Q: What chemical problem does this site on the SRPBCC family protein from Actinomycetes pose?

A: A binder has to cover a hydrophobic helical surface, satisfy the backbone hydrogen bonds of a nearby strand, and accommodate the arginines and lysine around them. None of these binders has been made or assayed, so every structure and outcome is a prediction.

Q: The target sequence is: MTRWSIAWTGSHEVVVDATPDQIWAVLTDVTRIAEWSHECRSAEWLDGAAGPEVGARFRGNNKVGRFGWSRVCTVTELEPGRTFAYRTDGGIPPDSTAWTFRLEPQFGGTRVTQSYEILKFARWMELATIALVPPHRDRSAALREDLLRLGDVAAGTDAVQN

The starting minibinder, 89 residues long, is: EQSFYFTVDLNDDDDDDDDFYLVVPINDGPPRITFDASPNDWSNTYKTAEFEVEDDDERYIITFTIVNYDPDNNTFKLKVTAEELDPDD

This is the structural model for those sequences.
């Protein structure tokens, strides 16, 4: 089919030269998202949450090109050093995307997998988003670069806490 | 009625163009929608643009409305709404 659409699913993985604990420390500190994400420029925990736990919410403030938007995210899975997942919600009209990061130790580093699935997205919103934010049609290259930057940030940051 | 918003940063425009425009590569609609932004007074004037788009058996009028200009940051909100049209065959 040749109609205009955004990719509703995606999965990318890289092997990075950092430990799972180093990556975990950066990944789950949502206030550090801007250090590695191509689109999220800031994020903050909501409702008095101080850090990651299942059910905790944060707001991501995004910008691609000159267009900015925000989404509230709810942590849906938190397995220390292994899995961090959250769901975004747009409110009215409803749109929702599930994001999952998985970390696996292996020879030479850590395999980091990022995947997403769009759960809800009104067709007219999809068309408008393509018009305003054309790179959103296929984010695969940008998302892979995000993972490489996450690894660089993690390796350059001593995640050891005393 | 359902709507959503983008924040538009006017400081990121490299081409030194007085007009704000959208490139709409969807269907047979116009490839570019230009808001009349010259001379620019964003703070007290709503400016709108519409386009009709057909996708399979669905037709929409999508409306973009410039609202809430913030002169301190040189940004505005872009309100997006849609009306679904009767496909009538």
């Amino acid at each position: 089919m040749t109609r205009w659409s955004i990719a509703w699913t995606g999965s990318h993985e890289v092997v990075v030269d950092a430990t799972p604990d180093q990556i975990w420390a950066v990944l789950t500190d949502v206030t550090r998202i801007a250090e590695w994400s191509h689109e999220c420029r800031s994020a903050e925990w909501l409702d008095g949450a101080a850090g990651p736990e299942v059910g905790a919410r944060f707001r991501g403030n995004n910008k691609v090109g000159r267009f900015g938007w925000s989404r509230v995210c709810t942590v849906t899975e938190l397995e220390p050093g292994r899995t961090f997942a959250y769901r975004t919600d747009g409110g009215i009209p409803p749109d929702s995307t599930a994001w999952t990061f998985r970390l696996e130790p292996q020879f030479g580093g850590t395999r980091v997998t990022q995947s997403y699935e769009i759960l809800k997205f009104a067709r007219w919103m999809e068309l408008a988003t393509i018009a305003l934010v054309p790179p959103h049609r296929d984010r695969s290259a940008a998302l892979r670069e995000d993972l490489l930057r996450l690894g660089d940030v993690a390796a350059g940051t001593d995640a050891v806490q005393n | 009625e359902q709507s959503f918003y983008f924040t538009v940063d006017l400081n990121d425009d490299d081409d030194d163009d007085d007009d704000f425009y959208l490139v709409v590569p969807i269907n047979d609609g116009p490839p570019r929608i230009t808001f009349d932004a010259s001379p620019n007074d964003w703070s007290n004037t709503y400016k709108t643009a519409e386009f009709e788009v057909e996708d399979d058996d669905e037709r929409y009028i999508i409306t973009f409305t410039i609202v809430n200009y913030d002169p301190d940051n040189n940004t505005f909100k872009l309100k997006v709404t849609a009306e679904e049209l009767d496909p009538d065959d």

What does F4Y+L78Y+A82M do to this binder?

A: It ranks far worse. In the starting binder's strands, Phe4 lies against target Pro93, Trp124 and Met125, Leu78 against target Leu132, and Ala82 against target Trp124. Added bulk may crowd this patch, but the mutant has no reliable modelled placement to inspect.

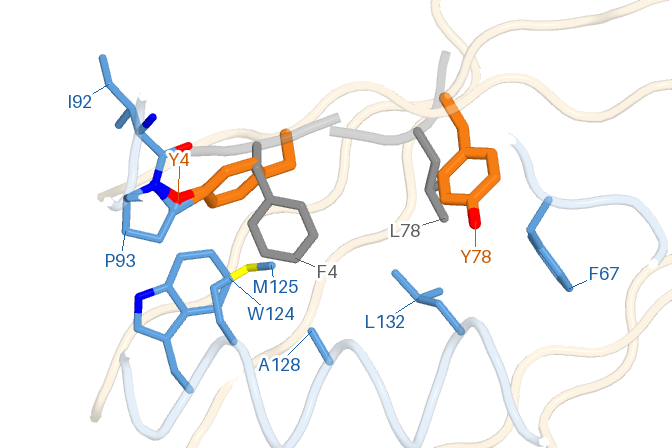
F4Y+L78Y near target Pro93, Trp124 and Leu132, with old side chains gray, new ones orange and target residues blue. The close-ups each come from a single predicted structure, whose polar contacts are dashed; the text goes by what most predictions agree on, which may be fewer bonds.

Q: What about V24Y+E58Y+F64M?

A: The predicted effect is negative. In a binder loop, Tyr24 meets target Ala131 more fully than valine does. In the binder's strands, however, Met64 keeps target Leu132 but loses Ala128, Tyr58 gives up a faint contact with target Arg123, and Tyr60 also leaves that arginine. These losses may outweigh the gain.

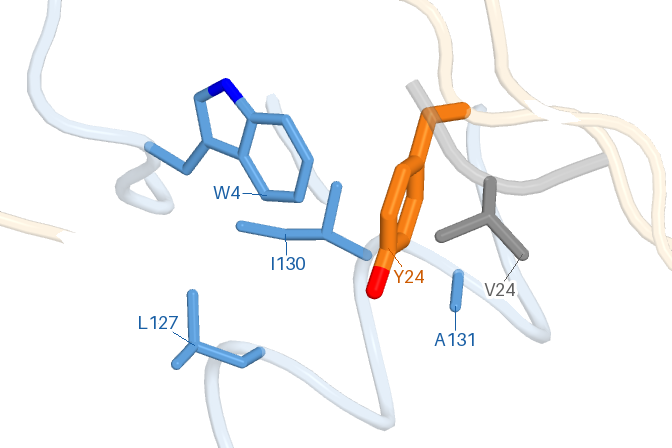
V24Y near target Trp4 and Ala131, with the old binder overlaid on the new pose.

Q: How does V8I+V23Y+F64Y fare?

A: This mutant ranks far worse and cannot be placed with confidence. Originally, binder Val8 rests on target Arg66 and Phe67, Val23 grazes target Ala131, and Phe64 covers target Ala128 and Leu132. All three strand residues grow, so crowding is plausible.

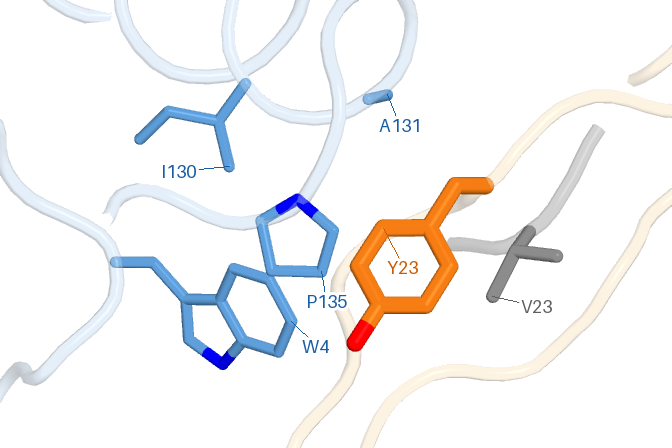
V23Y beside target Trp4, Ile130 and Ala131.

Q: And V24M+A82V?

A: The predicted effect is strongly negative, with no trustworthy pose. Both mutations stay hydrophobic, so size or shape may be the trouble, either at binder position 24 beside target Ala131 or at 82 against target Trp124.

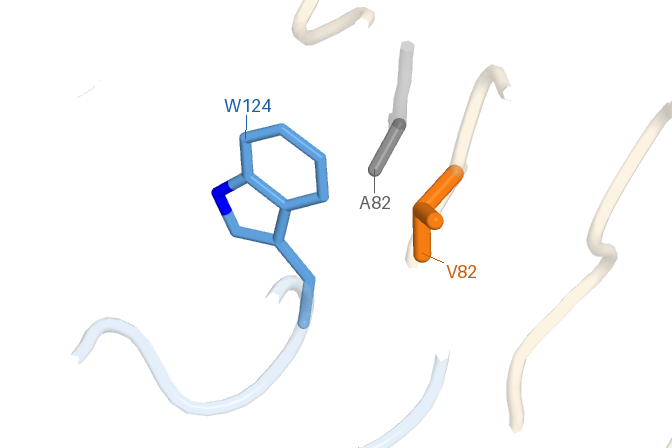
A82V beside target Trp124.

Q: What comes of F4Q+L22E+I26M?

A: It ranks far worse, and its placement is uncertain. Binder Leu22 normally sits on target Phe67 and Leu132, and the binder's loop residue Ile26 on target Trp4, Leu127 and Ile130. Polar groups at positions 4 and 22 would probably shed water without finding partners, though the change at 26 could also matter.

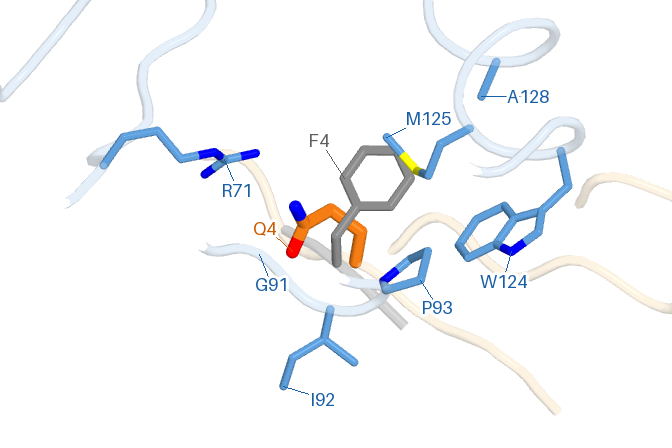
F4Q near target Pro93, Trp124 and Met125.

Q: Where does D9N+D55N+E58D land?

A: It ranks far worse, without a dependable pose. In the starting strands, binder Asp9 and Asp55 form salt bridges with target Lys63 and Arg123 respectively, while binder Glu58 only brushes that arginine. Asparagine has a similar shape to aspartate but no charge, so lost attraction is a reasonable explanation.

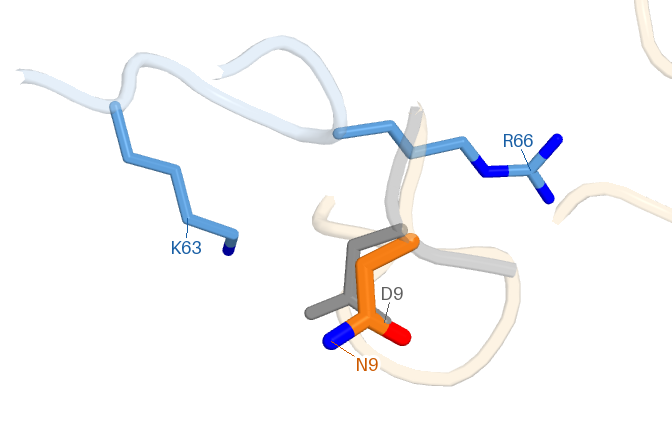
D9N beside target Lys63 and Arg66.

Q: What happens with F4M+F76L?

A: The predicted effect is positive, and this mutant replaces the start as the current lead. Binder Met4 keeps target Trp124 and Met125 but leaves Pro93, and binder Thr7 settles against target Gly68. Flexible, nonpolar methionine may suit this patch better than phenylalanine, tyrosine or glutamine. Strand position 76 has no lasting target contact before or after, but could contribute indirectly.

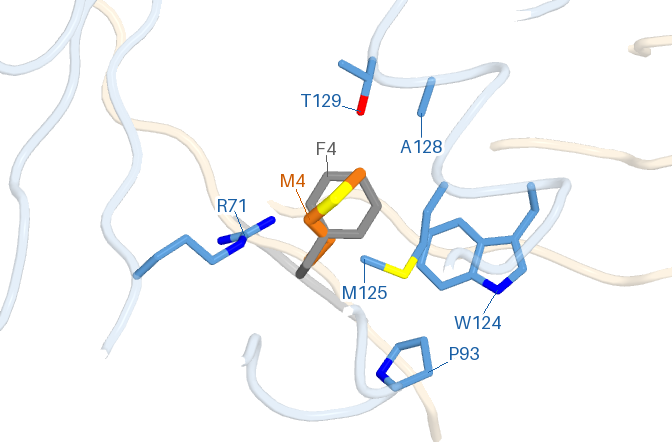
F4M near target Pro93, Trp124 and Met125.

Q: How does Y5T+P30Y+A82I compare with that lead?

A: It ranks far worse, and no reliable pose emerges. In the lead, binder Tyr5 skims target Gly68 and Trp69, while the binder's loop residue Pro30 makes no consistent contact. A larger residue again faces target Trp124 from position 82, which is suggestive, although it never changes alone.

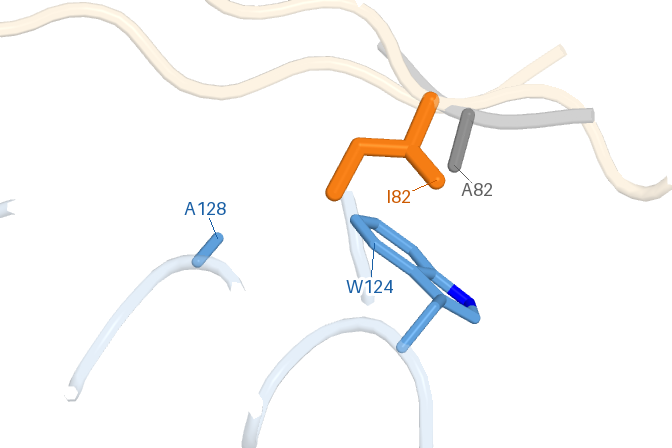
A82I beside target Trp124 and Ala128.

Q: What does D13E+N27G+A82G do?

A: It ranks better and becomes the current lead. In a binder loop, the longer Glu13 reaches a salt bridge with target Arg66 that aspartate lacks. Binder Gly27, like asparagine, only grazes target Trp4, and Gly82 eases away from target Trp124, perhaps giving the ring room. Binder Val24 and Ile26 close onto target Ala131, and Tyr21 gains a backbone hydrogen bond to target Arg66, although binder Phe20 and Pro25 lose some packing.

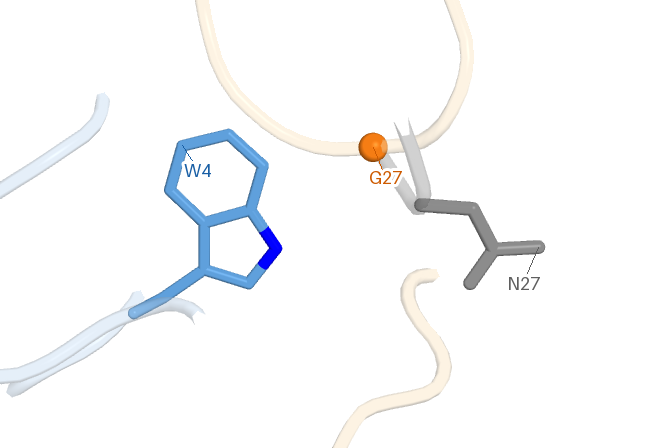
N27G beside target Trp4.

Q: And T7I+D28Q+G82L?

A: The predicted effect is strongly negative. Binder Ile7 keeps the backbone hydrogen bond to target Gly68 but loses packing there, and Gln28 forfeits a loop salt bridge with target Arg3. Binder Leu82 gains packing against target Trp124 and Leu127, yet binder Ile26 loses that leucine and Val24 leaves target Ala131. More contact in one place may disturb the fit elsewhere.

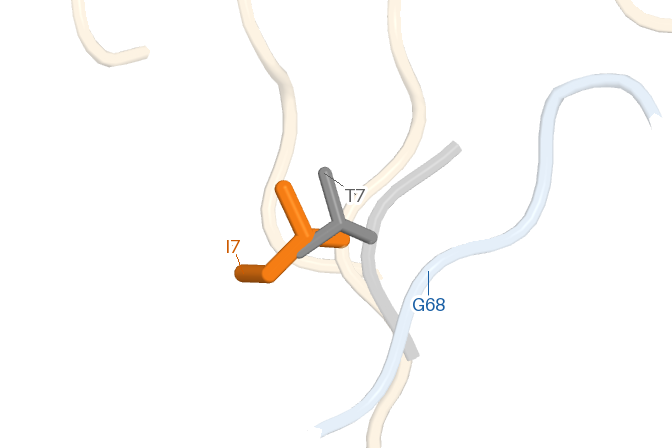
T7I beside target Gly68.

Q: What is the effect of E54N+Y60H?

A: It is about neutral, so the lead stays. Binder His60 lies against target Arg123, Trp124 and Leu127 as tyrosine does, suggesting that either ring can serve. In the adjoining binder strand, Asn54 loses a backbone hydrogen bond to target Arg3, while Val53 gains contact with target Leu127.

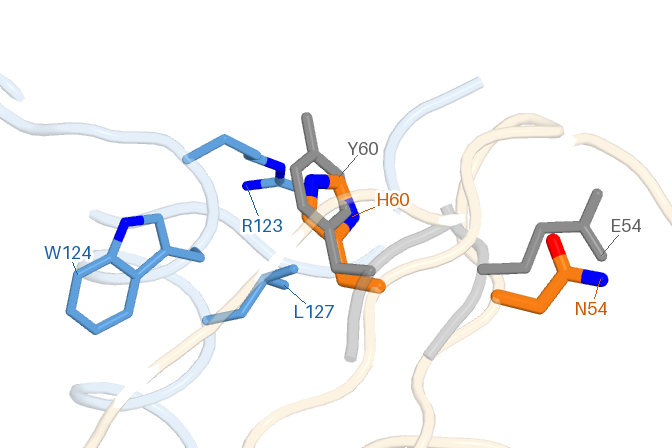
E54N+Y60H with target Arg123, Trp124 and Leu127.

Q: How about Q2E+D12E?

A: The ranking is essentially unchanged, and neither loop mutation is kept. Binder Glu2 rests on target Met125, which glutamine only brushes. Binder Glu12 preserves aspartate's charge, its salt bridge with target Lys63 and its contact with Arg66.

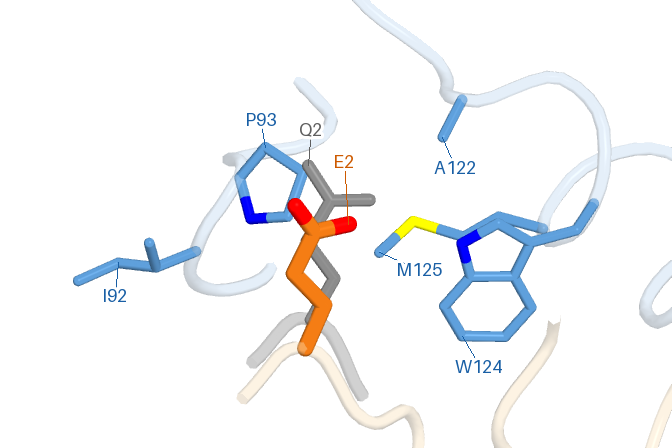
Q2E near target Pro93, Trp124 and Met125.

Q: Where does V24L+L78E rank?

A: Worse than the current lead. Binder Leu24 loosens valine's contact with target Ala131. Binder Glu78, like leucine, hardly reaches target Phe67 and Leu132, but a charge near those nonpolar groups may be costly. Binder Asp28 and Glu54 also lose their bonds to target Arg3.

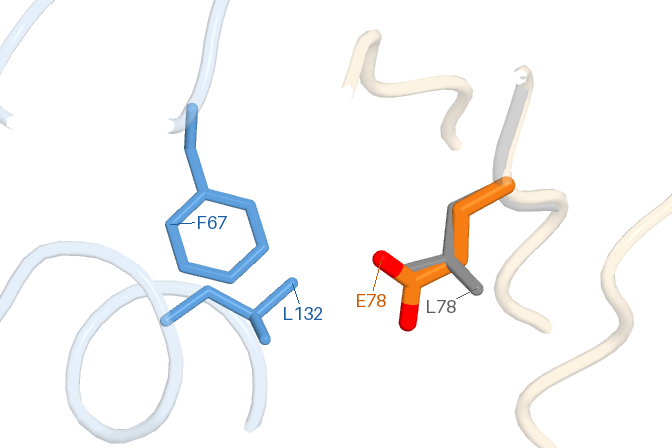
L78E near target Phe67 and Leu132.

Q: What follows from P25L+G27M?

A: A large negative effect is predicted. Binder Leu25 gives up proline's packing on target Ala131. Binder Met27 now lies against target Trp4, but its neighbor Ile26 loses both that ring and target Leu127. Proline restricts the backbone and glycine permits unusual turns, so replacing both may reshape this loop.

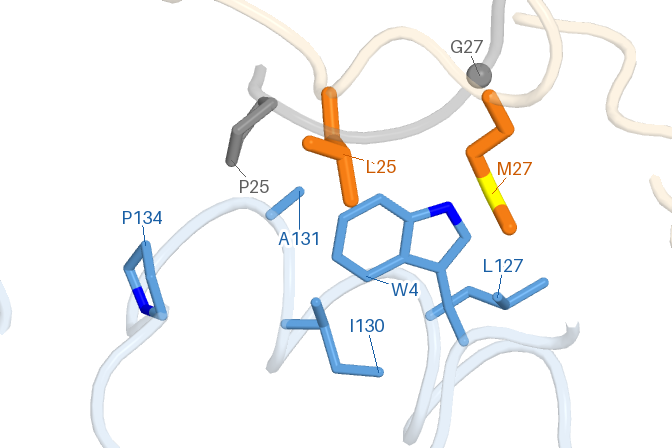
P25L+G27M near target Trp4, Leu127 and Ala131.

Q: And Q2P+N11E+I62L?

A: This mutant ranks better and becomes the current lead. On its strand, binder Leu62 adds target Trp124 to isoleucine's contacts with Leu127 and Ala128, perhaps because its branching fits the helix better. In the binder's loops, Pro2 trades faint helix contacts for target Pro94, and position 11, previously unengaged, meets target Arg66. Any of these could offset binder Asp12 losing its salt bridge with target Lys63 and Phe6 leaving target Phe67.

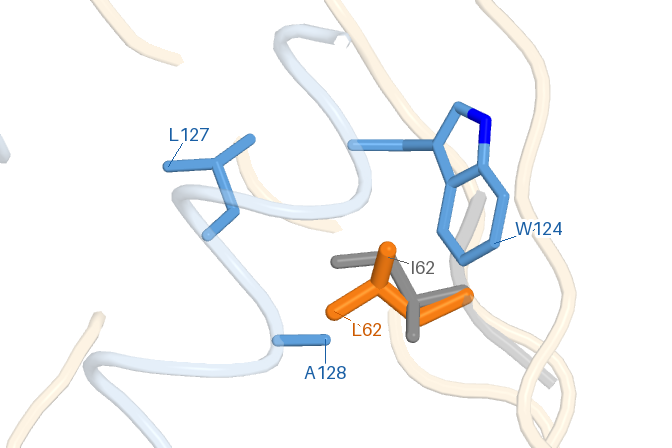
I62L beside target Trp124, Leu127 and Ala128.

Q: Which design is best overall?

A: The one carrying Q2P+F4M+N11E+D13E+N27G+I62L+F76L+A82G, which ranks far better than the start and has a confidently predicted interface.

Its sequence is: EPSMYFTVDLEDEDDDDDDFYLVVPIGDGPPRITFDASPNDWSNTYKTAEFEVEDDDERYILTFTIVNYDPDNNTLKLKVTGEELDPDD

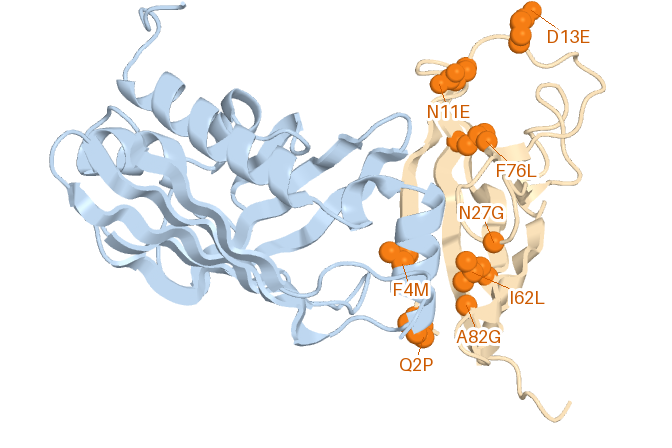
The final complex, with the target pale blue, the binder pale orange and side chains that differ from the start as orange spheres.

Q: What does this target want from a binder?

A: The predictions favor a binder strand paired with the target's, with Thr7 and Asp9 bonding to the backbone of target Gly68 and Arg66. Alongside it, they favor nonpolar cover: binder Met4 and Leu62 on target Trp124, Phe6 and Phe64 on target Leu132, and Val8 and Leu22 on target Phe67. A ring at binder position 60 and the loop from Val24 to Ile26 cover more of the helix. Around this core, binder Asp9, Asp28 and Asp55 supply negative charges for target Lys63, Arg3 and Arg123 respectively.

Because the mutations come in groups, single-position lessons remain inferences. Still, the predictions favor keeping binder position 82 tiny and position 4 nonpolar, and they argue against neutralizing those aspartates, placing charges at 22 or 78, or enlarging the loop residues at 24, 25 and 27.